Substitutions in a minibinder against an acyl-CoA thioesterase

The target was an acyl-CoA thioesterase from Betaproteobacteria: MSTEINFMEHHAMGGYFEREVPIRFAHCDPAGIVFFPQYFVMFNNFIEEWFNEELEIPYSDLLGWRRLGLPTVSLSCDFMRPSKFGDIVTFGLSVHKLGNRSITLHISCIANGEERLRAEQVLVATSLETNKSVPIPADLLERLHIFRGDKEKLTAAELRQA

The starting design was a minibinder of 93 residues: MKKLTKKEREKVEKALNEFAREQAKKGFEVTYEFLDDEPDESAKYEDAFKLSKDALLALESVEYKDGVLTIRFTAINDDGEPADNIEVSIKRI

Computed backbone of the complex, before any changes:
Amino acid sequence: MSTEINFMEHHAMGGYFEREVPIRFAHCDPAGIVFFPQYFVMFNNFIEEWFNEELEIPYSDLLGWRRLGLPTVSLSCDFMRPSKFGDIVTFGLSVHKLGNRSITLHISCIANGEERLRAEQVLVATSLETNKSVPIPADLLERLHIFRGDKEKLTAAELRQA
Amino acid sequence: MKKLTKKEREKVEKALNEFAREQAKKGFEVTYEFLDDEPDESAKYEDAFKLSKDALLALESVEYKDGVLTIRFTAINDDGEPADNIEVSIKRI
């Protein structure tokens, strides 16, 4: 009867981002089933939303005046069940691994209590000037740590911990 | 344990070879391999992906790494049951 998350996964409370996404006709083949490459477009849109809304670092600023890309260097996805036109699915993500230059995301898609897919996507901070990897910028790195639950989202407290 | 019959396998191979020829025109190399592991018994995608009207493949996973797209399928036999697993690799020529 507990409605709380009851496992050792306390990290999931402070490190998880979700959005509902309606499956549209444009995502689907003629039989009304999501054509799987469309999920990868949806992942990228979802990641942009995560940056803009949760991390509060505008994605357009990164690619624009900051000249920083986050290209995908690795993606794997296991498909459990198809999604159909008219479904409303819930995408979720967490940060599985955070390196000096890379971000490893776990992405899920759930509808009607059933898992539709699990994915792992690796992004690498990359200079759009040189096309070489660079360290994750300090402000983005700080936001990622706060999202994952490594740091509190308190500016004064953060400064005193230095 | 389940395998495609020789006739069923030939249908799938024909469809994959036709797909590979079309992709080659677009600058992509397609290779495939029938795997020896057990089919995924949870593969119940009745209409998951049709390579042709004679080749029904249930999508299991996709991986992109080092410029290679690798797709794993479970073939659905003529009785509608999961059978051989197939790995398809695609890369730019």

The site on the target had three parts. A helix supplied Phe36, Pro37, Tyr39, Phe40 and Phe43, a largely aromatic surface. A strand ran from Val73 to Phe79. Loops contributed hydrophobic residues such as Ile33, Phe35 and Pro82, along with the charged Asp29, Arg81 and Lys84. All structures and changes in binding described here were computed, and none was checked by experiment.

The first mutant carried Tyr45Trp in a binder loop. The starting design had no reliable placement on the target, so the tyrosine had no assignable contacts. Predicted affinity fell. The mutant could not be placed either, leaving no contacts to explain the result.

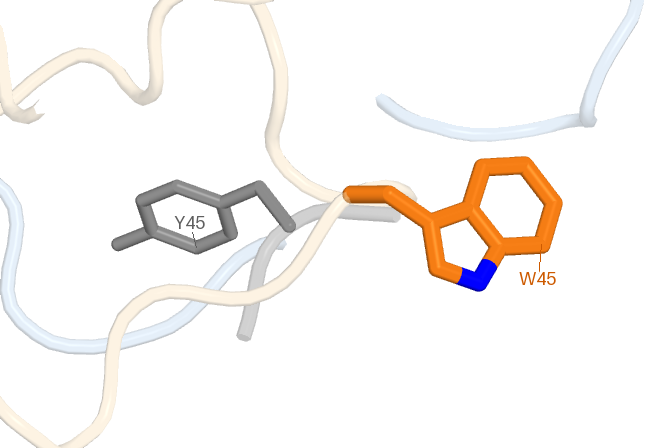
Tyr45Trp is shown with the old binder laid onto the new pose, the old side chain gray and the new one orange; target residues, blue in close-ups, are too distant to appear. Dashes in these pictures mark polar contacts in a single prediction; the description keeps to bonds found in a majority of the models.

Val88Ile added one carbon to a side chain in the binder's fifth strand whose partners were likewise unknown. Predicted affinity stayed about the same. Ile88 made no consistent contact with the target, and the starting design remained the running best.

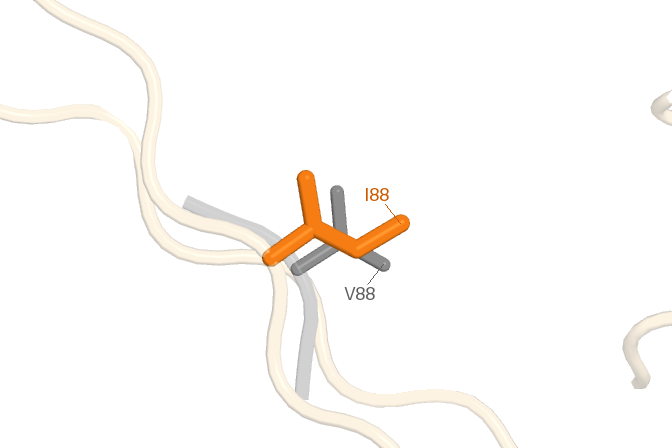
Val88Ile is shown with no target residue near enough to draw.

Ile71Gly removed a branched side chain, also without assignable contacts, from the binder's fourth strand. By the model, this mutant was far more likely to bind, and it became the running best. The binder now had a defined position, although Gly71 only grazed target Phe36. Since glycine offers almost no packing surface, the isoleucine had probably been obstructing the approach of that ring or the arrangement of binder side chains around it.

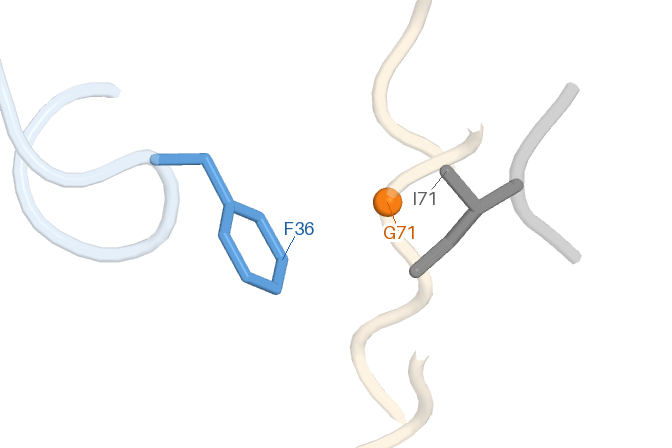
Ile71Gly is shown with target Phe36.

Asp47Ile changed a binder loop residue that formed salt bridges with target Arg81 and Lys84 and rested against Pro82. The calculation strongly disfavored it. The binder no longer had a dependable placement, plausibly because isoleucine could not pair with either positive charge.

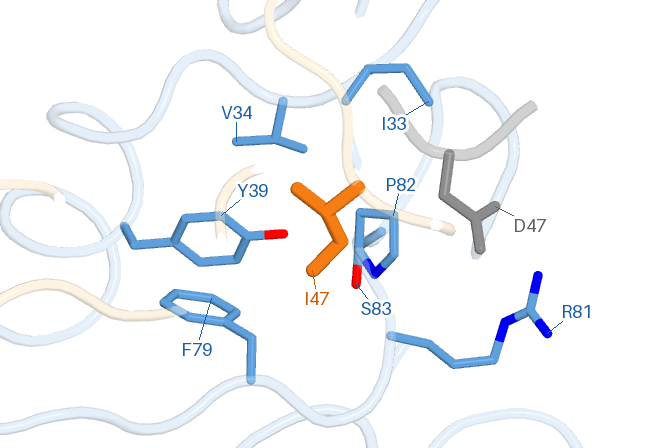
Asp47Ile is laid onto the earlier design's pose, near target residues including Ile33, Arg81 and Pro82.

Glu60Leu lay in the binder's third strand, where the glutamate shared a backbone hydrogen bond with target Phe79. Predicted affinity rose, and Leu60 joined Gly71 in the running best. The backbone bond persisted, while binder Asp47 lost its salt bridge to target Arg81, so the contacts did not explain the gain. Leucine may simply have suited the strand better.

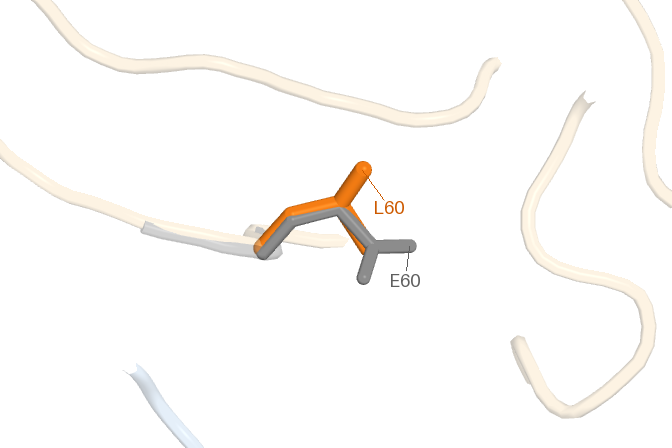
Glu60Leu is shown with no target residue within drawing range.

Asp47Asn replaced the loop aspartate, which now touched target Pro82 and paired with Lys84, with a neutral residue of similar shape. The mutant was a poorer predicted binder. Asn47 still lay against Pro82, but the salt bridge was gone, as was the backbone hydrogen bond from binder Glu46 to target Lys84. Shape without charge was apparently not enough.

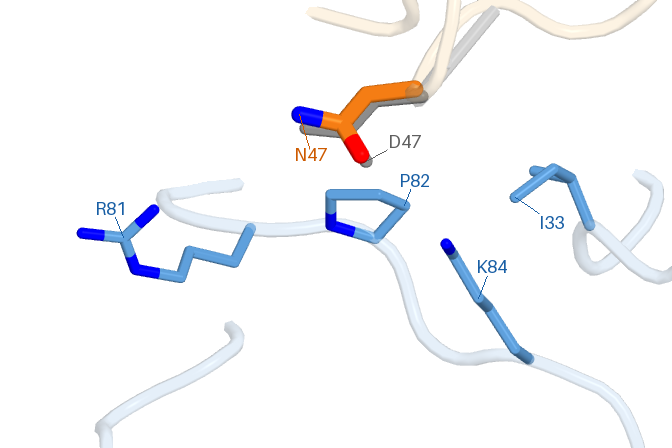
Asp47Asn is shown with target Ile33, Arg81, Pro82 and Lys84.

Asp47Gln put a longer amide at the same position, beside target Pro82 and Lys84. Predicted affinity fell sharply. Glutamine also kept the Pro82 contact and lost both links to Lys84, and its extra length may have fitted the loop less well. All three replacements of Asp47 had removed the negative charge, making that the likeliest shared cause.

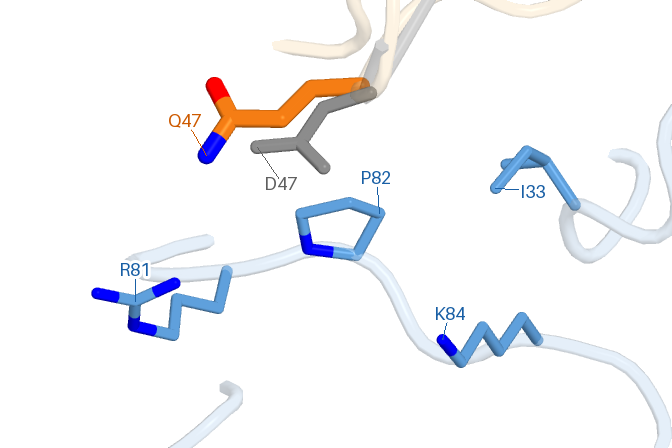
Asp47Gln is shown beside target Ile33, Arg81, Pro82 and Lys84.

Phe19Gly took away a ring in the binder's first helix that leaned on target Phe35. The substitution was expected to hurt binding. The binder shifted, with Gly19 forming a backbone hydrogen bond to target Ala31, and binder Leu51 and Val88 reaching target Ile33 and Phe36, respectively. In exchange, binder Phe49 and Lys50 let go of target Asp29, and binder Tyr64 left target Phe40. The ring probably helped set the binder's orientation, and glycine may also have weakened the helix.

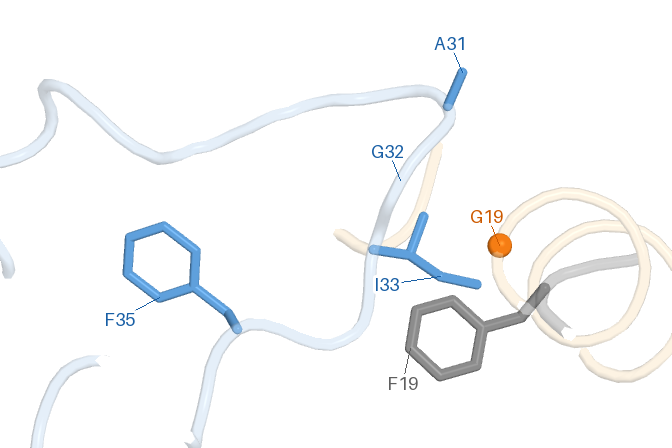
Phe19Gly is shown with target Ala31, Gly32, Ile33 and Phe35.

Phe49Lys introduced a charge into the binder's second strand, where the phenylalanine lay against target Asp29, Ile33 and Phe35. By the model, the mutant was less likely to bind. Lys49 found no lasting partner, not even Asp29, and the binder moved. Binder Lys44 gained contacts with target Phe79 and Met80, but both links to target Lys84 and the hydrogen bond from binder Lys50 to target Asp29 disappeared. This mostly nonpolar patch seemed to need a ring more than a countercharge.

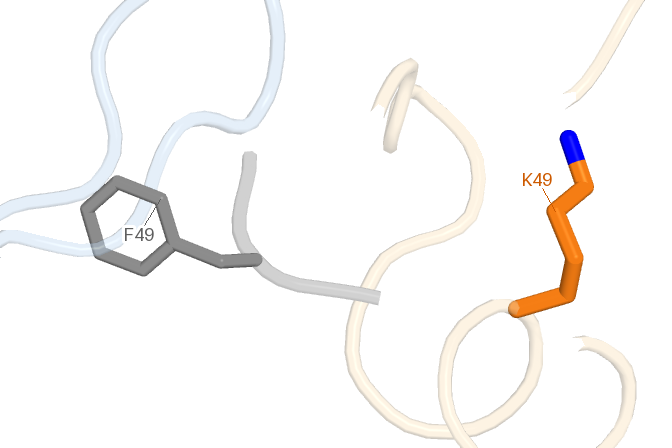
Phe49Lys is shown with the old binder laid onto the new pose and no target residue close enough to draw.

Val62Trp enlarged a residue in the binder's third strand that touched target Phe36 and Phe79 and shared a backbone hydrogen bond with Cys77. It was strongly disfavored by the calculation. Trp62 kept that bond and reached target Phe36, Tyr39, Phe40, Phe43, Leu75 and Cys77, though no longer Phe79. Meanwhile, binder Leu59, Tyr64 and Leu69 lost their packing against target Tyr39, Leu75 and Phe40, respectively. The rigid indole probably gained its contacts by crowding out its neighbors, a reason to judge a substitution across the whole interface.

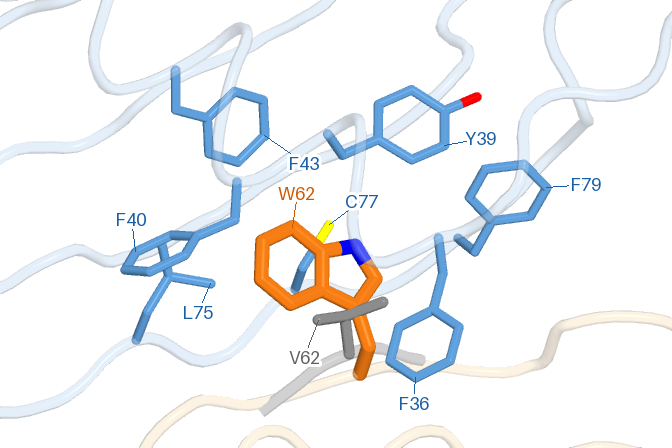
Val62Trp is shown among target Phe36, Tyr39, Phe40, Phe43, Leu75, Cys77 and Phe79.

Ile90Val trimmed one carbon from a residue in the binder's fifth strand that pressed against target Phe36. The result was a much poorer predicted binder. Val90 only brushed the ring, suggesting that the full reach of isoleucine was needed to close the packing around it.

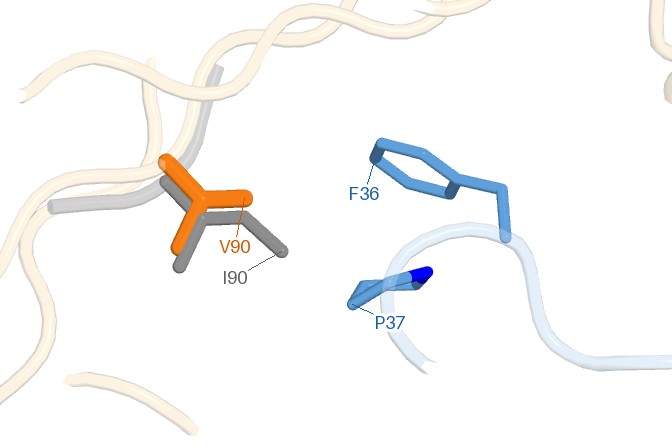
Ile90Val is shown with target Phe36 and Pro37.

Ala48Leu enlarged a binder loop residue that made only glancing contact with target Asp29 and Ile33. Predicted affinity fell steeply, and the model could no longer place the binder with confidence. There may have been too little room for leucine between the interface residues Asp47 and Phe49 of the binder.

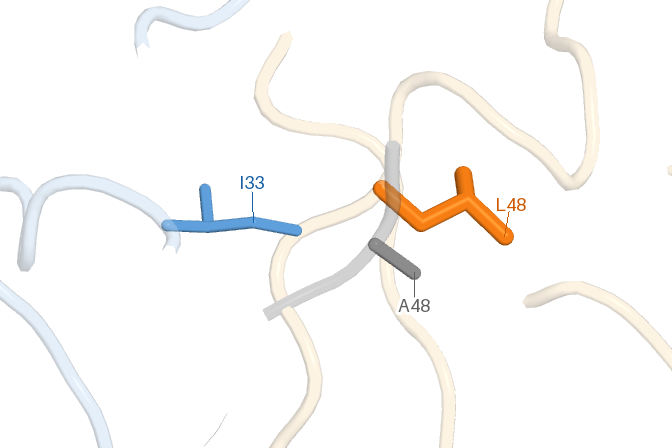
Ala48Leu is shown with target Ile33.

Ser61Leu altered a position in the binder's third strand that lightly touched target Cys77, Asp78 and Phe79. It was expected to hurt binding considerably. Leu61 packed against Asp78, and binder Glu46 lost its backbone hydrogen bond to target Lys84. Covering a carboxylate with a nonpolar group tends to cost solvation energy, which may have contributed here.

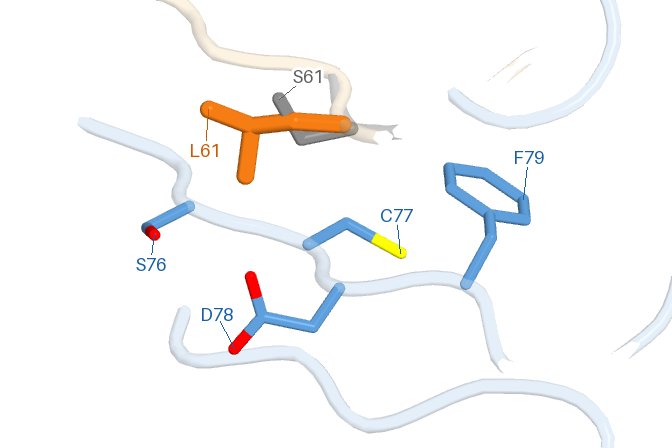
Ser61Leu is shown with target Ser76, Cys77, Asp78 and Phe79.

Val62Met put a long, unbranched side chain in place of the binder valine that contacted target Phe36 and Phe79. The calculation favored it, and Met62 was carried forward with Gly71 and Leu60. Methionine kept both contacts and the backbone bond to target Cys77, while adding packing against Tyr39, Phe40 and Cys77. Unlike tryptophan, it cost its neighbors no contacts, presumably because a flexible chain could bend into the space that valine had left empty.

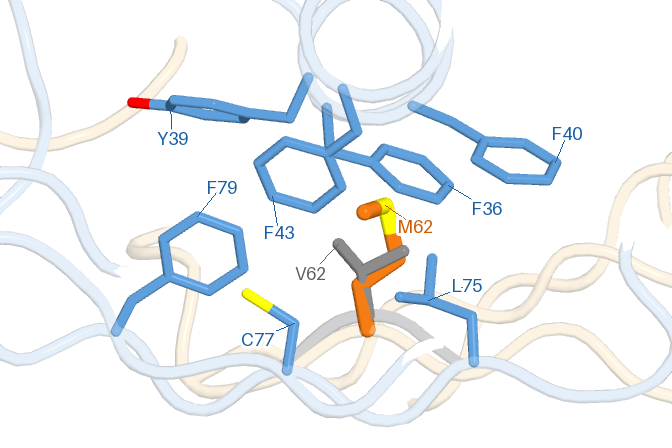
Val62Met is shown among target Phe36, Tyr39, Phe40, Phe43, Leu75, Cys77 and Phe79.

Tyr64Leu replaced a ring farther along that binder strand, which lay against target Phe40, Thr72 and Leu75 while its backbone hydrogen-bonded to Leu75. By the model, the mutant was far less likely to bind. No reliable complex emerged; leucine probably lacked the length and flat surface to span the target's helix and strand.

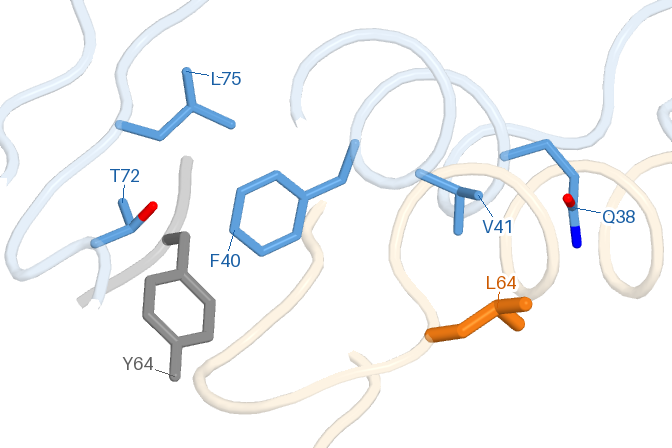
Tyr64Leu is laid onto the earlier design's pose, with target Gln38, Phe40, Val41, Thr72 and Leu75.

Glu63Asp kept the charge but shortened a residue in the same binder strand that only skimmed target Leu75 and Ser76. Predicted affinity fell markedly, and the binder's placement became uncertain. Such light contacts did not account for the loss. Aspartate is a poor strand former, however, and may have disturbed the backbone pairing on either side.

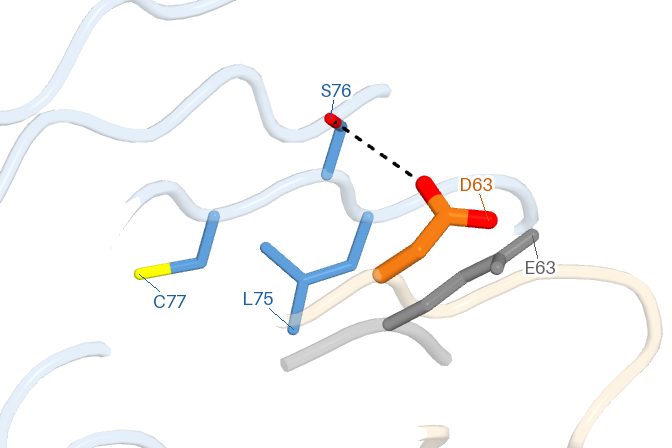
Glu63Asp is shown with target Leu75, Ser76 and Cys77.

The best design overall combined Glu60Leu, Val62Met and Ile71Gly, and was a far better predicted binder than the start, with a confidently modelled interface: MKKLTKKEREKVEKALNEFAREQAKKGFEVTYEFLDDEPDESAKYEDAFKLSKDALLALLSMEYKDGVLTGRFTAINDDGEPADNIEVSIKRI

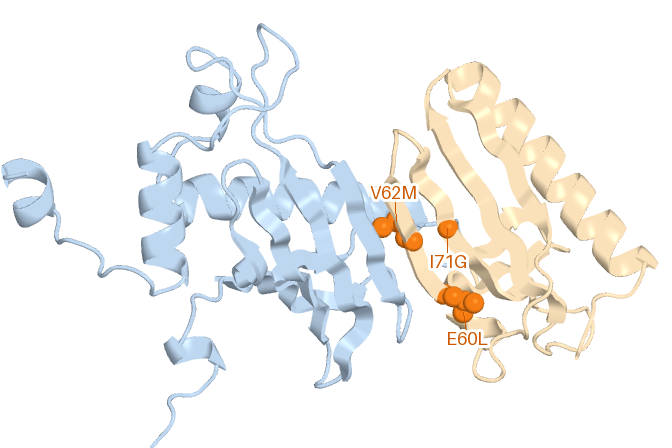
The whole final complex is shown with the target pale blue, the binder pale orange and the side chains that differ from the start as orange spheres.

Taken together, the predictions favored a binder whose third strand paired with the target's strand, through backbone bonds from Leu60, Met62 and Tyr64 to target Phe79, Cys77 and Leu75. Along that strand they preferred leucine to glutamate at 60, a small polar residue at 61, flexible methionine at 62, glutamate to aspartate at 63, and a ring at 64. Target Phe36 was surrounded by binder Leu59, Met62, Leu69, Phe73 and Ile90, with isoleucine's reach favored at 90 and glycine apparently leaving room at 71.

At the target's loops, the predictions favored aromatic residues at binder positions 19 and 49 against target Phe35, and an aspartate at 47 to pair with target Lys84. They argued against removing those rings or that charge, adding leucine's bulk at 48 or 61, and filling position 62 with a side chain large enough to displace its neighbors.